The target is the ribosomal processing cysteine protease Prp from Vagococcus, or possibly one domain of it.

Target sequence: MIDVAFTHNKQHQIVAFEMSGHAGSGPCGYDIVCAACSALSINTVNSISQLANFDLIVEVDDGYLFATLPEDITKEQLKISQILLSSLLIGLDEIEKEYSQFIQVTKN

The binding site lies mostly on strands, where acidic side chains sit beside aromatic and aliphatic ones, and extends into neighbouring loops. The binder is a nanobody of 114 residues, numbered sequentially along its chain.

Starting nanobody: QVQLVESGGGLVQAEGSLRLSCLVSGDVSFHGLLGWYRQAPGKQREFVARILLTGKTNYADSVRGRFTISKDNSKKTLYLQMGSLQPEDTAVYYCRLIYGREYWGQGTQVTVSS

Predicted complex (target, then binder):
């Protein structure tokens, strides 16, 4: 199962997301879900870099991705990042609906 | 200012145990990404263990089943319980926090004699 977590601040803004896990069962189904989650996450990290002009702080390991907003970003950078991070959450929620046995999304 | 201070290192016999502590102080939430890393002489710093945002734990293969990471939110302290220690576990152990930026402790030496 893939575990996805989003962290919000007190203003209900997304400040971090995390993905972890390996296939527990069903390699074909898991491979598709892993590919979709990876594509959305990588696109979000890259889109923030190119469209908001700052880089997320990212930690990558085998079966693990963590990304968080750095301190000292501008109001405009924060606004763009919230749109892109919300888009990621929408996409992952839709994958969870279709493949709930392979992915779980937690919102903190 | 944020400060990470490790303690609990030392010299221990093979198959022995140690408990490392990392006190996180300063004006920062104790809710970022917390983990332990280590660096043996002449080697790159490597991942040991982390606490995930879900509260689950993640370990390097070389320590799985022997080490346990935990935290105490009220004391702002991250722990690493190390069991079945071997000479190859000898390293400087570092606490790491990612919260708005990356923070590292100064490290604590662990030496496992054969």
């Amino acid at each position: 199962m893939i575990d996805v977590a989003f962290t919000h601040n007190k203003q209900h803004q997304i400040v971090a997301f995390e993905m972890s896990g390996h296939a527990g069962s069903g390699p074909c189904g898991y491979d598709i879900v892993c590919a979709a989650c990876s594509a959305l996450s990588i696109n979000t990290v890259n889109s923030i870099s190119q469209l908001a002009n700052f880089d997320l702080i990212v930690e990558v390991d085998d079966g693990y991705l963590f990304a968080t907003l750095p301190e000292d970003i501008t109001k405009e950078q924060l606004k763009i990042s919230q749109i892109l991070l919300s888009s990621l959450l929408i996409g992952l929620d839709e994958i969870e609906k279709e493949y709930s046995q392979f992915i779980q999304v937690t919102k903190n | 200012q944020v400060q990470l201070v490790e303690s609990g290192g030392g010299l221990v016999q093979a198959e022995g145990s140690l408990r490392l502590s990392c006190l996180v102080s300063g004006d920062v939430s104790f809710h970022g990404l917390l983990g332990w890393y280590r660096q043996a002489p002449g080697k790159q710093r490597e991942f040991v263990a982390r606490i995930l945002l879900t509260g689950k734990t993640n370990y390097a293969d070389s320590v799985r089943g022997r080490f346990t990471i935990s935290k105490d939110n009220s004391k702002k302290t991250l722990y690493l319980q190390m069991g079945s220690l071997q000479p190859e576990d000898t390293a400087v152990y570092y606490c790491r926090l990612i919260y708005g930026r990356e923070y590292w402790g100064q490290g604590t030496q662990v030496t496992v004699s054969s």

Initially, the nanobody's Arg50 and Arg96 pair with the target's acidic Glu59, and Arg50 also with Asp61, while several nonpolar side chains lie against the target's Tyr64 and Phe66. Each variant makes one substitution in the baseline, the best design so far, and is compared with it. All structures and binding effects here are computed estimates that only experiments could confirm.

What does Tyr99Leu do in CDR3, where the tyrosine makes no consistent contact with the target?

Result: The modelled interaction gets stronger, and this variant becomes the baseline. Leu99 brushes the target's Val15, Ala16 and Thr68, while the nanobody's His31 gains contact with Thr7 and Asn108, including a backbone hydrogen bond to Thr7. The smaller nonpolar side chain may let both loops settle closer.

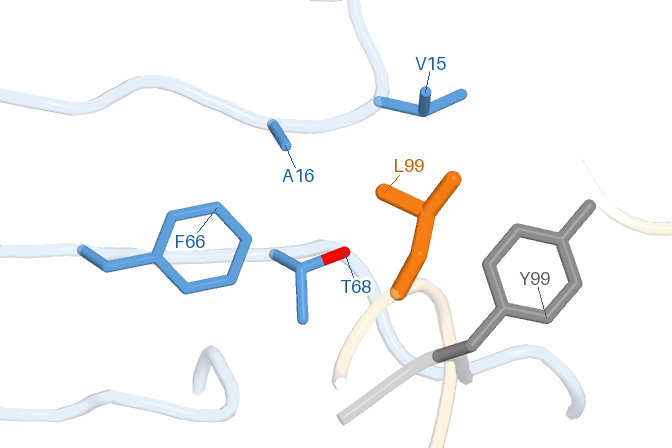
Tyr99Leu near Val15, Ala16, Phe66 and Thr68, with the old side chain gray, the new one orange and target residues blue. Each close-up shows one of several predicted models, with close polar atoms joined by dashes; the text follows the consensus of the predictions, so the two can differ.

In CDR2, Leu52 rests against the target's Glu18 and Tyr64. What happens with Leu52Arg?

Result: The predicted effect is negative. Arginine keeps those neighbours but forms no salt bridge with Glu18, and the nanobody's Leu33 leaves Tyr64. A long, charged side chain may be costly to accommodate without a charge pairing.

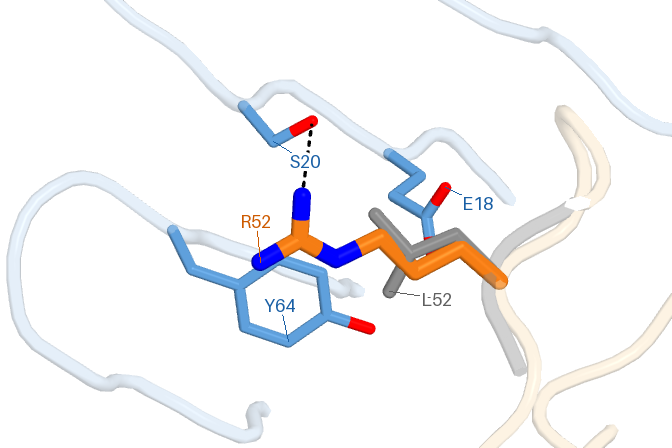
Leu52Arg beside Glu18, Ser20 and Tyr64.

How does Leu52Ala, which shortens that same leucine, compare?

Result: It is predicted to be harmless, with no gain, so leucine stays. Alanine only grazes Glu18 and Tyr64, and the nanobody's Asn58 gains a hydrogen bond to Asp61. Leu33 again leaves Tyr64, so that loss alone seems not to explain the arginine result.

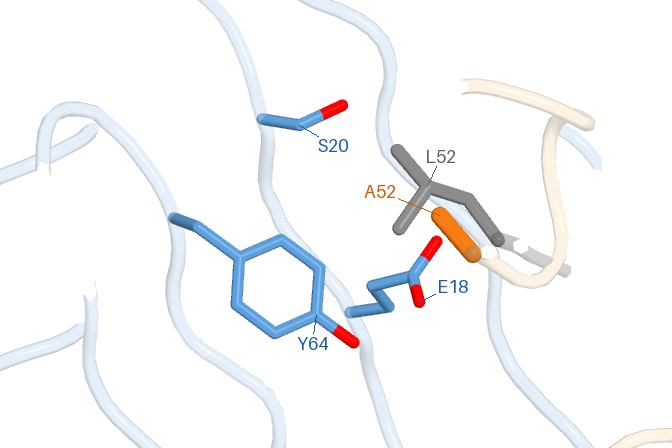
Leu52Ala with Glu18, Ser20 and Tyr64.

Ile98 in CDR3 lies on the target's Phe66. What comes of Ile98Leu?

Result: The predicted effect is positive, and the substitution is carried forward. Leu98 reaches Ile57 and Thr68 as well as Phe66, and the nanobody's Arg50 gains a hydrogen bond to Tyr64. Branching farther from the backbone probably fits this largely nonpolar patch better.

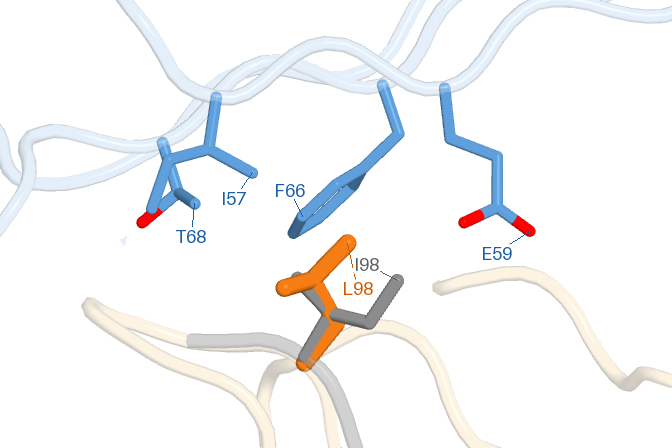
Ile98Leu among Ile57, Glu59, Phe66 and Thr68.

Gly100 in CDR3 makes backbone hydrogen bonds to the target's Thr68 and Glu71. What does Gly100Met do?

Result: The modelled interaction hardly changes, and glycine stays. Methionine preserves those bonds and adds contact with Val15, Leu69 and Glu71, but the nanobody's Tyr103 loses its hydrogen bond to Glu71. Gain and loss may cancel.

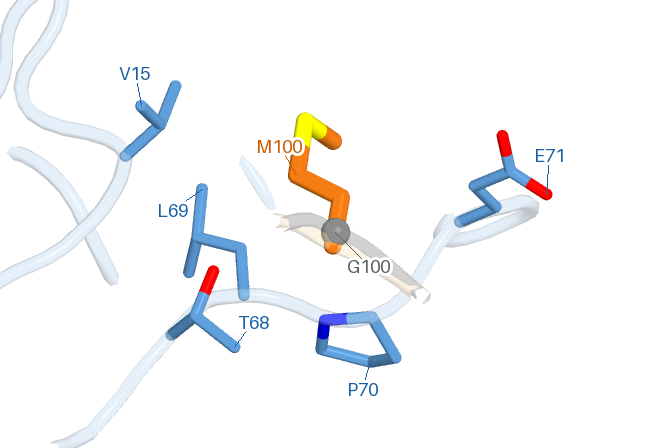
Gly100Met near Val15, Thr68, Leu69, Pro70 and Glu71.

What about Leu52Ile, which reshapes the side chain touching the target's Glu18 and Tyr64?

Result: The predicted effect is neutral, leaving the baseline as it is. Isoleucine keeps the same partners, although the nanobody's Arg50 loses its hydrogen bond to Tyr64. This position appears to accept nonpolar side chains of different shapes.

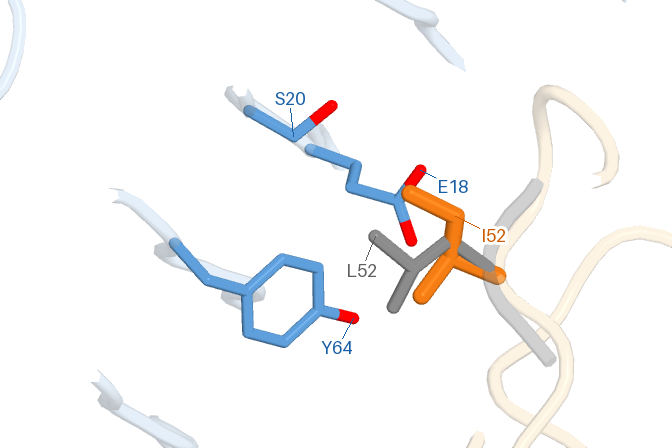
Leu52Ile next to Glu18, Ser20 and Tyr64.

Arg50 in CDR2 forms salt bridges with the target's Glu59 and Asp61, and lies against Tyr64 while hydrogen bonding to it. How does Arg50Asn fare?

Result: The modelled interaction gets much weaker. Asparagine holds none of these contacts, and the nanobody's Leu98 slips off Ile57. A short, neutral amide probably lacks both the reach and the charge this acidic patch calls for.

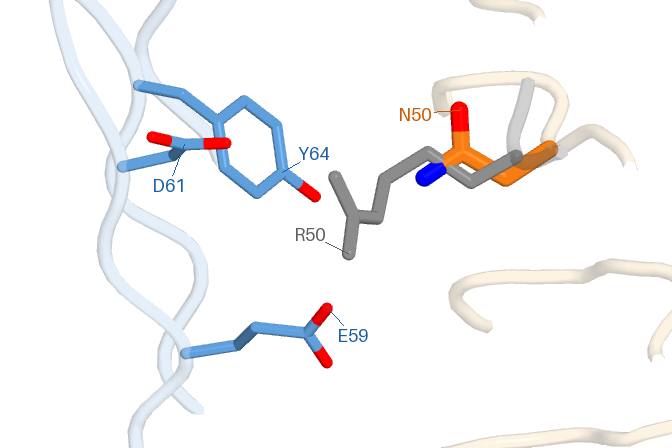
Arg50Asn with Glu59, Asp61 and Tyr64.

In CDR1, Gly32 just skims the target's Phe66. What follows from Gly32Val?

Result: This is predicted to be very harmful. Valine finds no stable partner, and the nanobody's Arg50 loses its hydrogen bond to Tyr64. Those changes hardly explain so large a drop; the loop may need glycine's small size or backbone freedom.

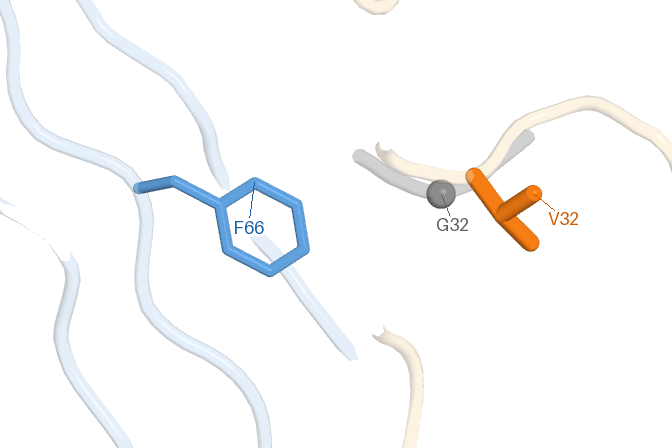
Gly32Val near Phe66.

What does Arg96Leu do at the base of CDR3, where the arginine forms a salt bridge with the target's Glu59?

Result: The modelled interaction gets weaker. Leucine makes no lasting contact, and the hydrogen bond from the nanobody's Arg50 to Tyr64 disappears. The likely cost is the lost charge pairing, which a hydrocarbon cannot replace.

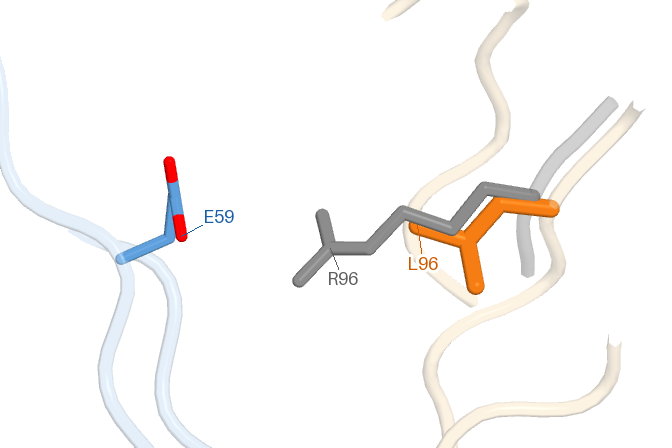
Arg96Leu beside Glu59.

Leu33 in CDR1 touches the target's Glu59, Tyr64 and Phe66. What is the effect of Leu33Ala?

Result: It is predicted to be helpful and joins the baseline. Ala33 touches only Phe66. The nanobody's Arg50 loses its Glu59 salt bridge and Tyr64 hydrogen bond, and Leu53 leaves Phe66. These losses do not explain the improvement, though a smaller side chain might relieve crowding near the charged Glu59.

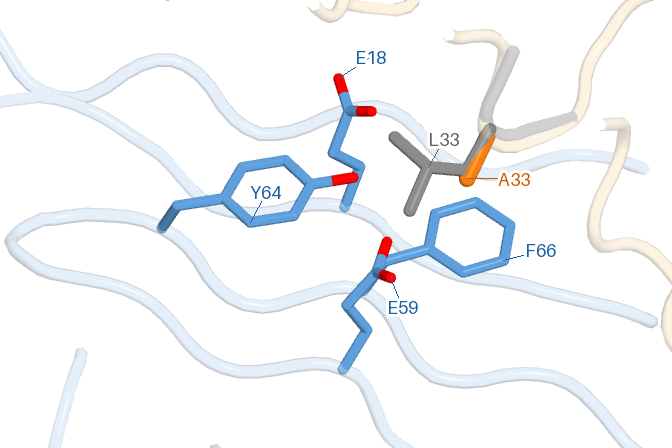
Leu33Ala among Glu18, Glu59, Tyr64 and Phe66.

Asn58 in CDR2 lightly contacts the target's Tyr64. How does Asn58Lys perform?

Result: The modelled interaction stays about level, so asparagine remains. Lysine grazes the target's Asp62 without forming a salt bridge, suggesting that a nearby opposite charge is not enough by itself.

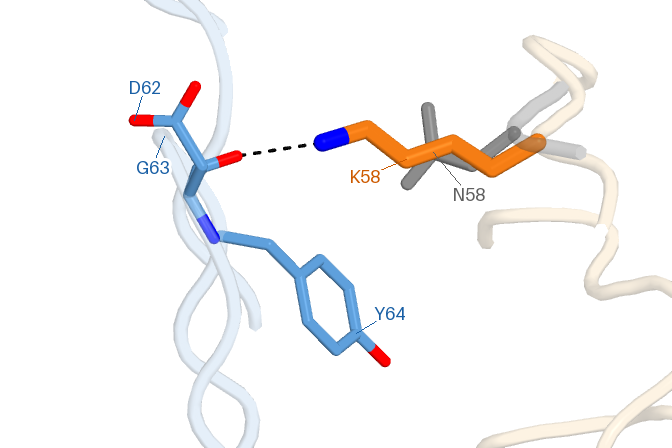
Asn58Lys near Asp62, Gly63 and Tyr64.

What happens with Gly32Asp, at the glycine that skims the target's Phe66?

Result: The predicted effect is strongly negative. Aspartate has no steady partner, and the nanobody's His31 lets go of Thr7 and Asn108. This comes despite Arg50 regaining Glu59, Leu52 reaching Ser20 and Leu53 returning to Phe66. Since valine also does badly, adding a side chain probably disturbs CDR1 regardless of charge.

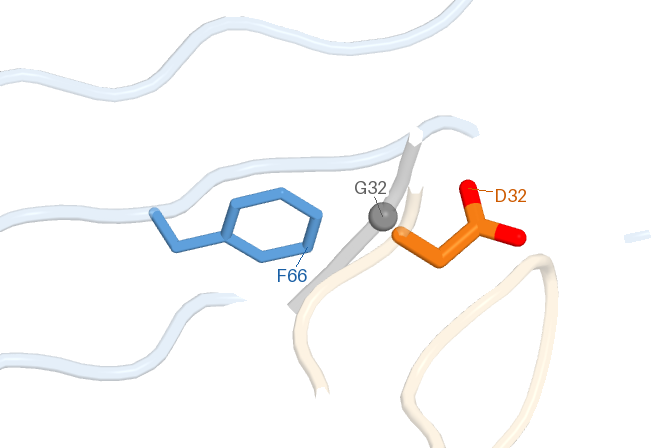
Gly32Asp near Phe66.

Leu53 in CDR2 contacts the target's Ala5 and Glu18, with a backbone hydrogen bond to Glu18. What does Leu53His bring?

Result: It is predicted to make little difference and is not kept. Histidine retains the backbone bond, adds a side-chain bond to Glu18 and touches Asp3, Val4 and Ala5. The nanobody's Lys56 no longer lies against Asp3, which may offset the gains.

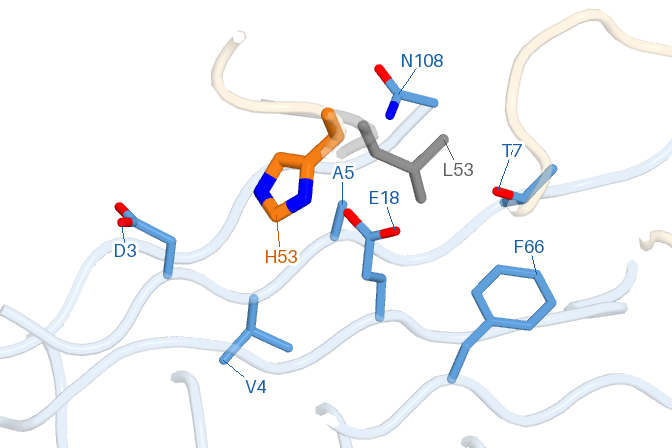
Leu53His with Asp3, Val4, Ala5 and Glu18.

How does Asn58Tyr fare in place of the asparagine at the edge of the target's Tyr64?

Result: The predicted effect is neutral, and the baseline stands. Tyrosine hydrogen bonds to the backbone of the target's Gly63. The nanobody's Arg50 regains Glu59, while Lys56 loses close contact with Asp3. Position 58 appears peripheral and tolerant.

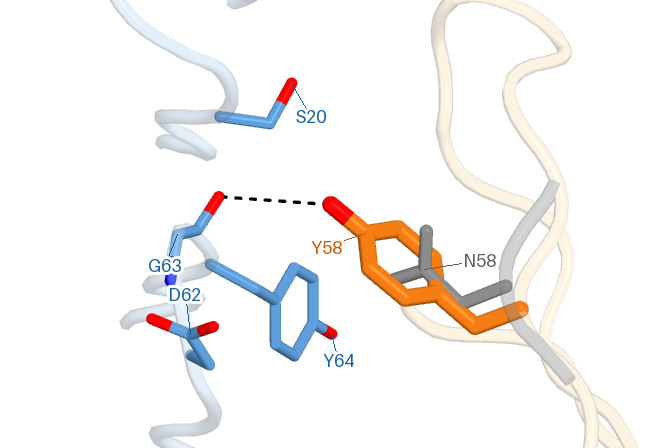
Leu53's neighbour in CDR2, Asn58Tyr, near Ser20, Asp62, Gly63 and Tyr64.

What does Leu53Tyr do where the leucine meets the target's Ala5 and Glu18?

Result: This substitution is predicted to be harmful. Tyrosine keeps the Ala5 contact and the backbone bond to Glu18 and extends to Thr106 and Asn108, but the nanobody's His31 no longer rests on Thr7. The larger ring may intrude on the space CDR1 uses.

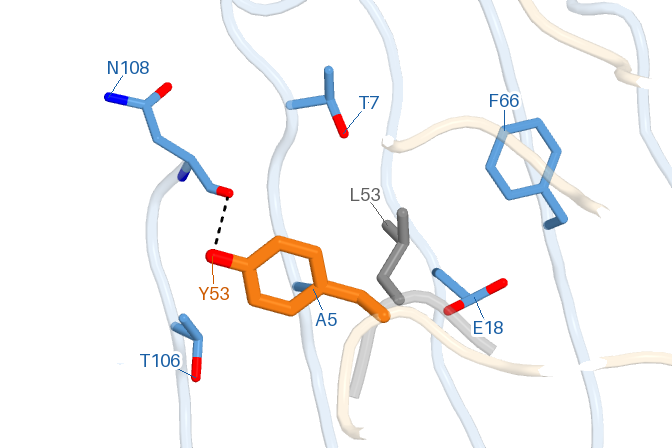
Leu53Tyr among Ala5, Thr7, Glu18, Thr106 and Asn108.

His31 in CDR1 lies against the target's Thr7 and Asn108 and bonds to Thr7 through its backbone. What about His31Asp?

Result: The modelled interaction is essentially unchanged, and histidine stays. Aspartate gives up Asn108 but keeps the contact and bond with Thr7, which seem to matter more than the ring.

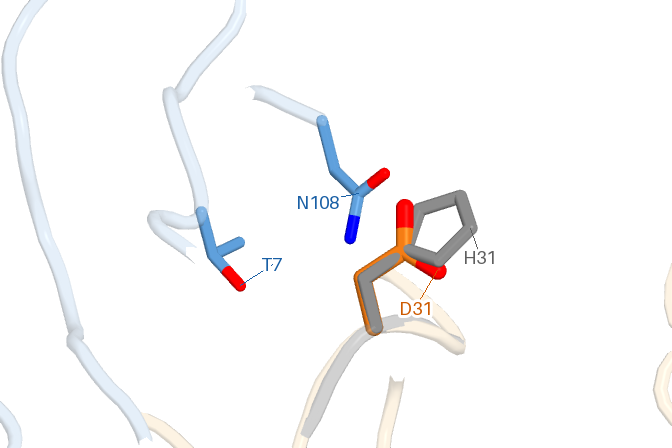
His31Asp beside Thr7 and Asn108.

How does Leu53Asn, a small polar replacement for the leucine on the target's Ala5 and Glu18, compare?

Result: It is predicted to be harmless but no better, so it is not adopted. Asparagine loses the nonpolar contacts, keeps the backbone bond and adds a side-chain hydrogen bond to Glu18, apparently an even trade.

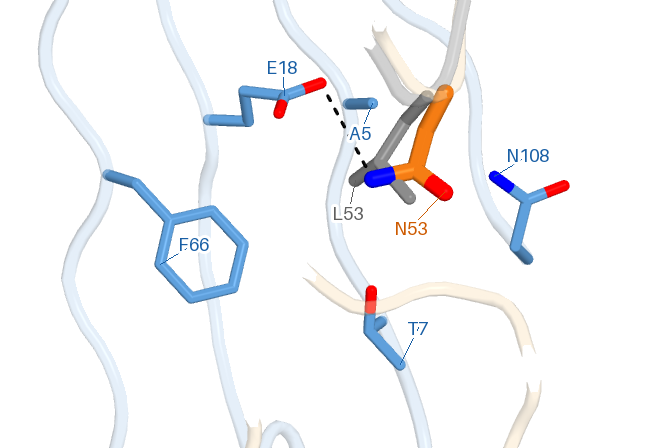
Leu53Asn with Ala5, Thr7 and Glu18.

Leu99 in CDR3 brushes the target's Thr7, Val15, Ala16, Phe66 and Thr68. What comes of Leu99Gln?

Result: The modelled interaction gets far weaker. Glutamine makes no consistent contact, and the nanobody's His31 loses Thr7 and Asn108, although Arg50 regains Glu59. His31 also lacks those contacts with tyrosine here, suggesting that a compact nonpolar side chain helps seat CDR1.

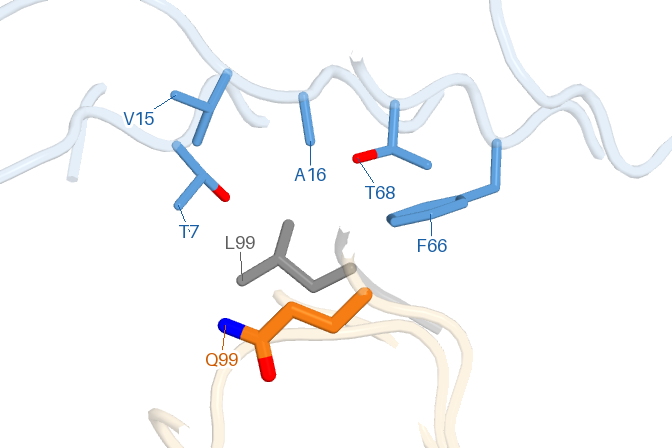
Leu99Gln near Thr7, Val15, Ala16, Phe66 and Thr68.

The best design overall combines Leu33Ala, Ile98Leu and Tyr99Leu. It is predicted to be far better than the starting nanobody, with a confidently modelled interface.

Final nanobody: QVQLVESGGGLVQAEGSLRLSCLVSGDVSFHGALGWYRQAPGKQREFVARILLTGKTNYADSVRGRFTISKDNSKKTLYLQMGSLQPEDTAVYYCRLLLGREYWGQGTQVTVSS

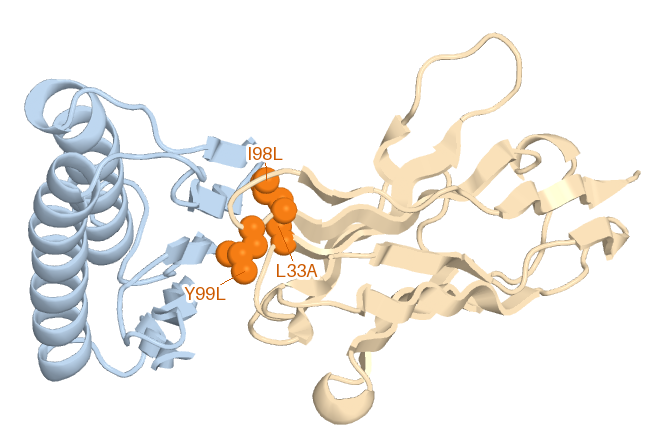
The final complex, with the target pale blue, the nanobody pale orange and side chains that differ from the start as orange spheres.

For this target, the predictions favor arginines at nanobody positions 50 and 96, facing the target's Asp61 and Glu59. They also favor leucine at 98 over Ile57, Phe66 and Thr68, leucine at 99 near Val15 and Ala16, a small alanine at 33 and glycine at 32. Backbone hydrogen bonds from nanobody positions 31, 53 and 100 to the target's Thr7, Glu18, Thr68 and Glu71 persist through side-chain changes there. Position 58 is permissive, 52 accepts small or medium nonpolar residues, and 53 accepts leucine, histidine or asparagine.

The predictions argue against removing either arginine, adding a side chain at 32, or placing glutamine or tyrosine at 99, arginine at 52 or tyrosine at 53. They appear to reward well-placed charges and a comfortable nonpolar fit more than extra contacts alone.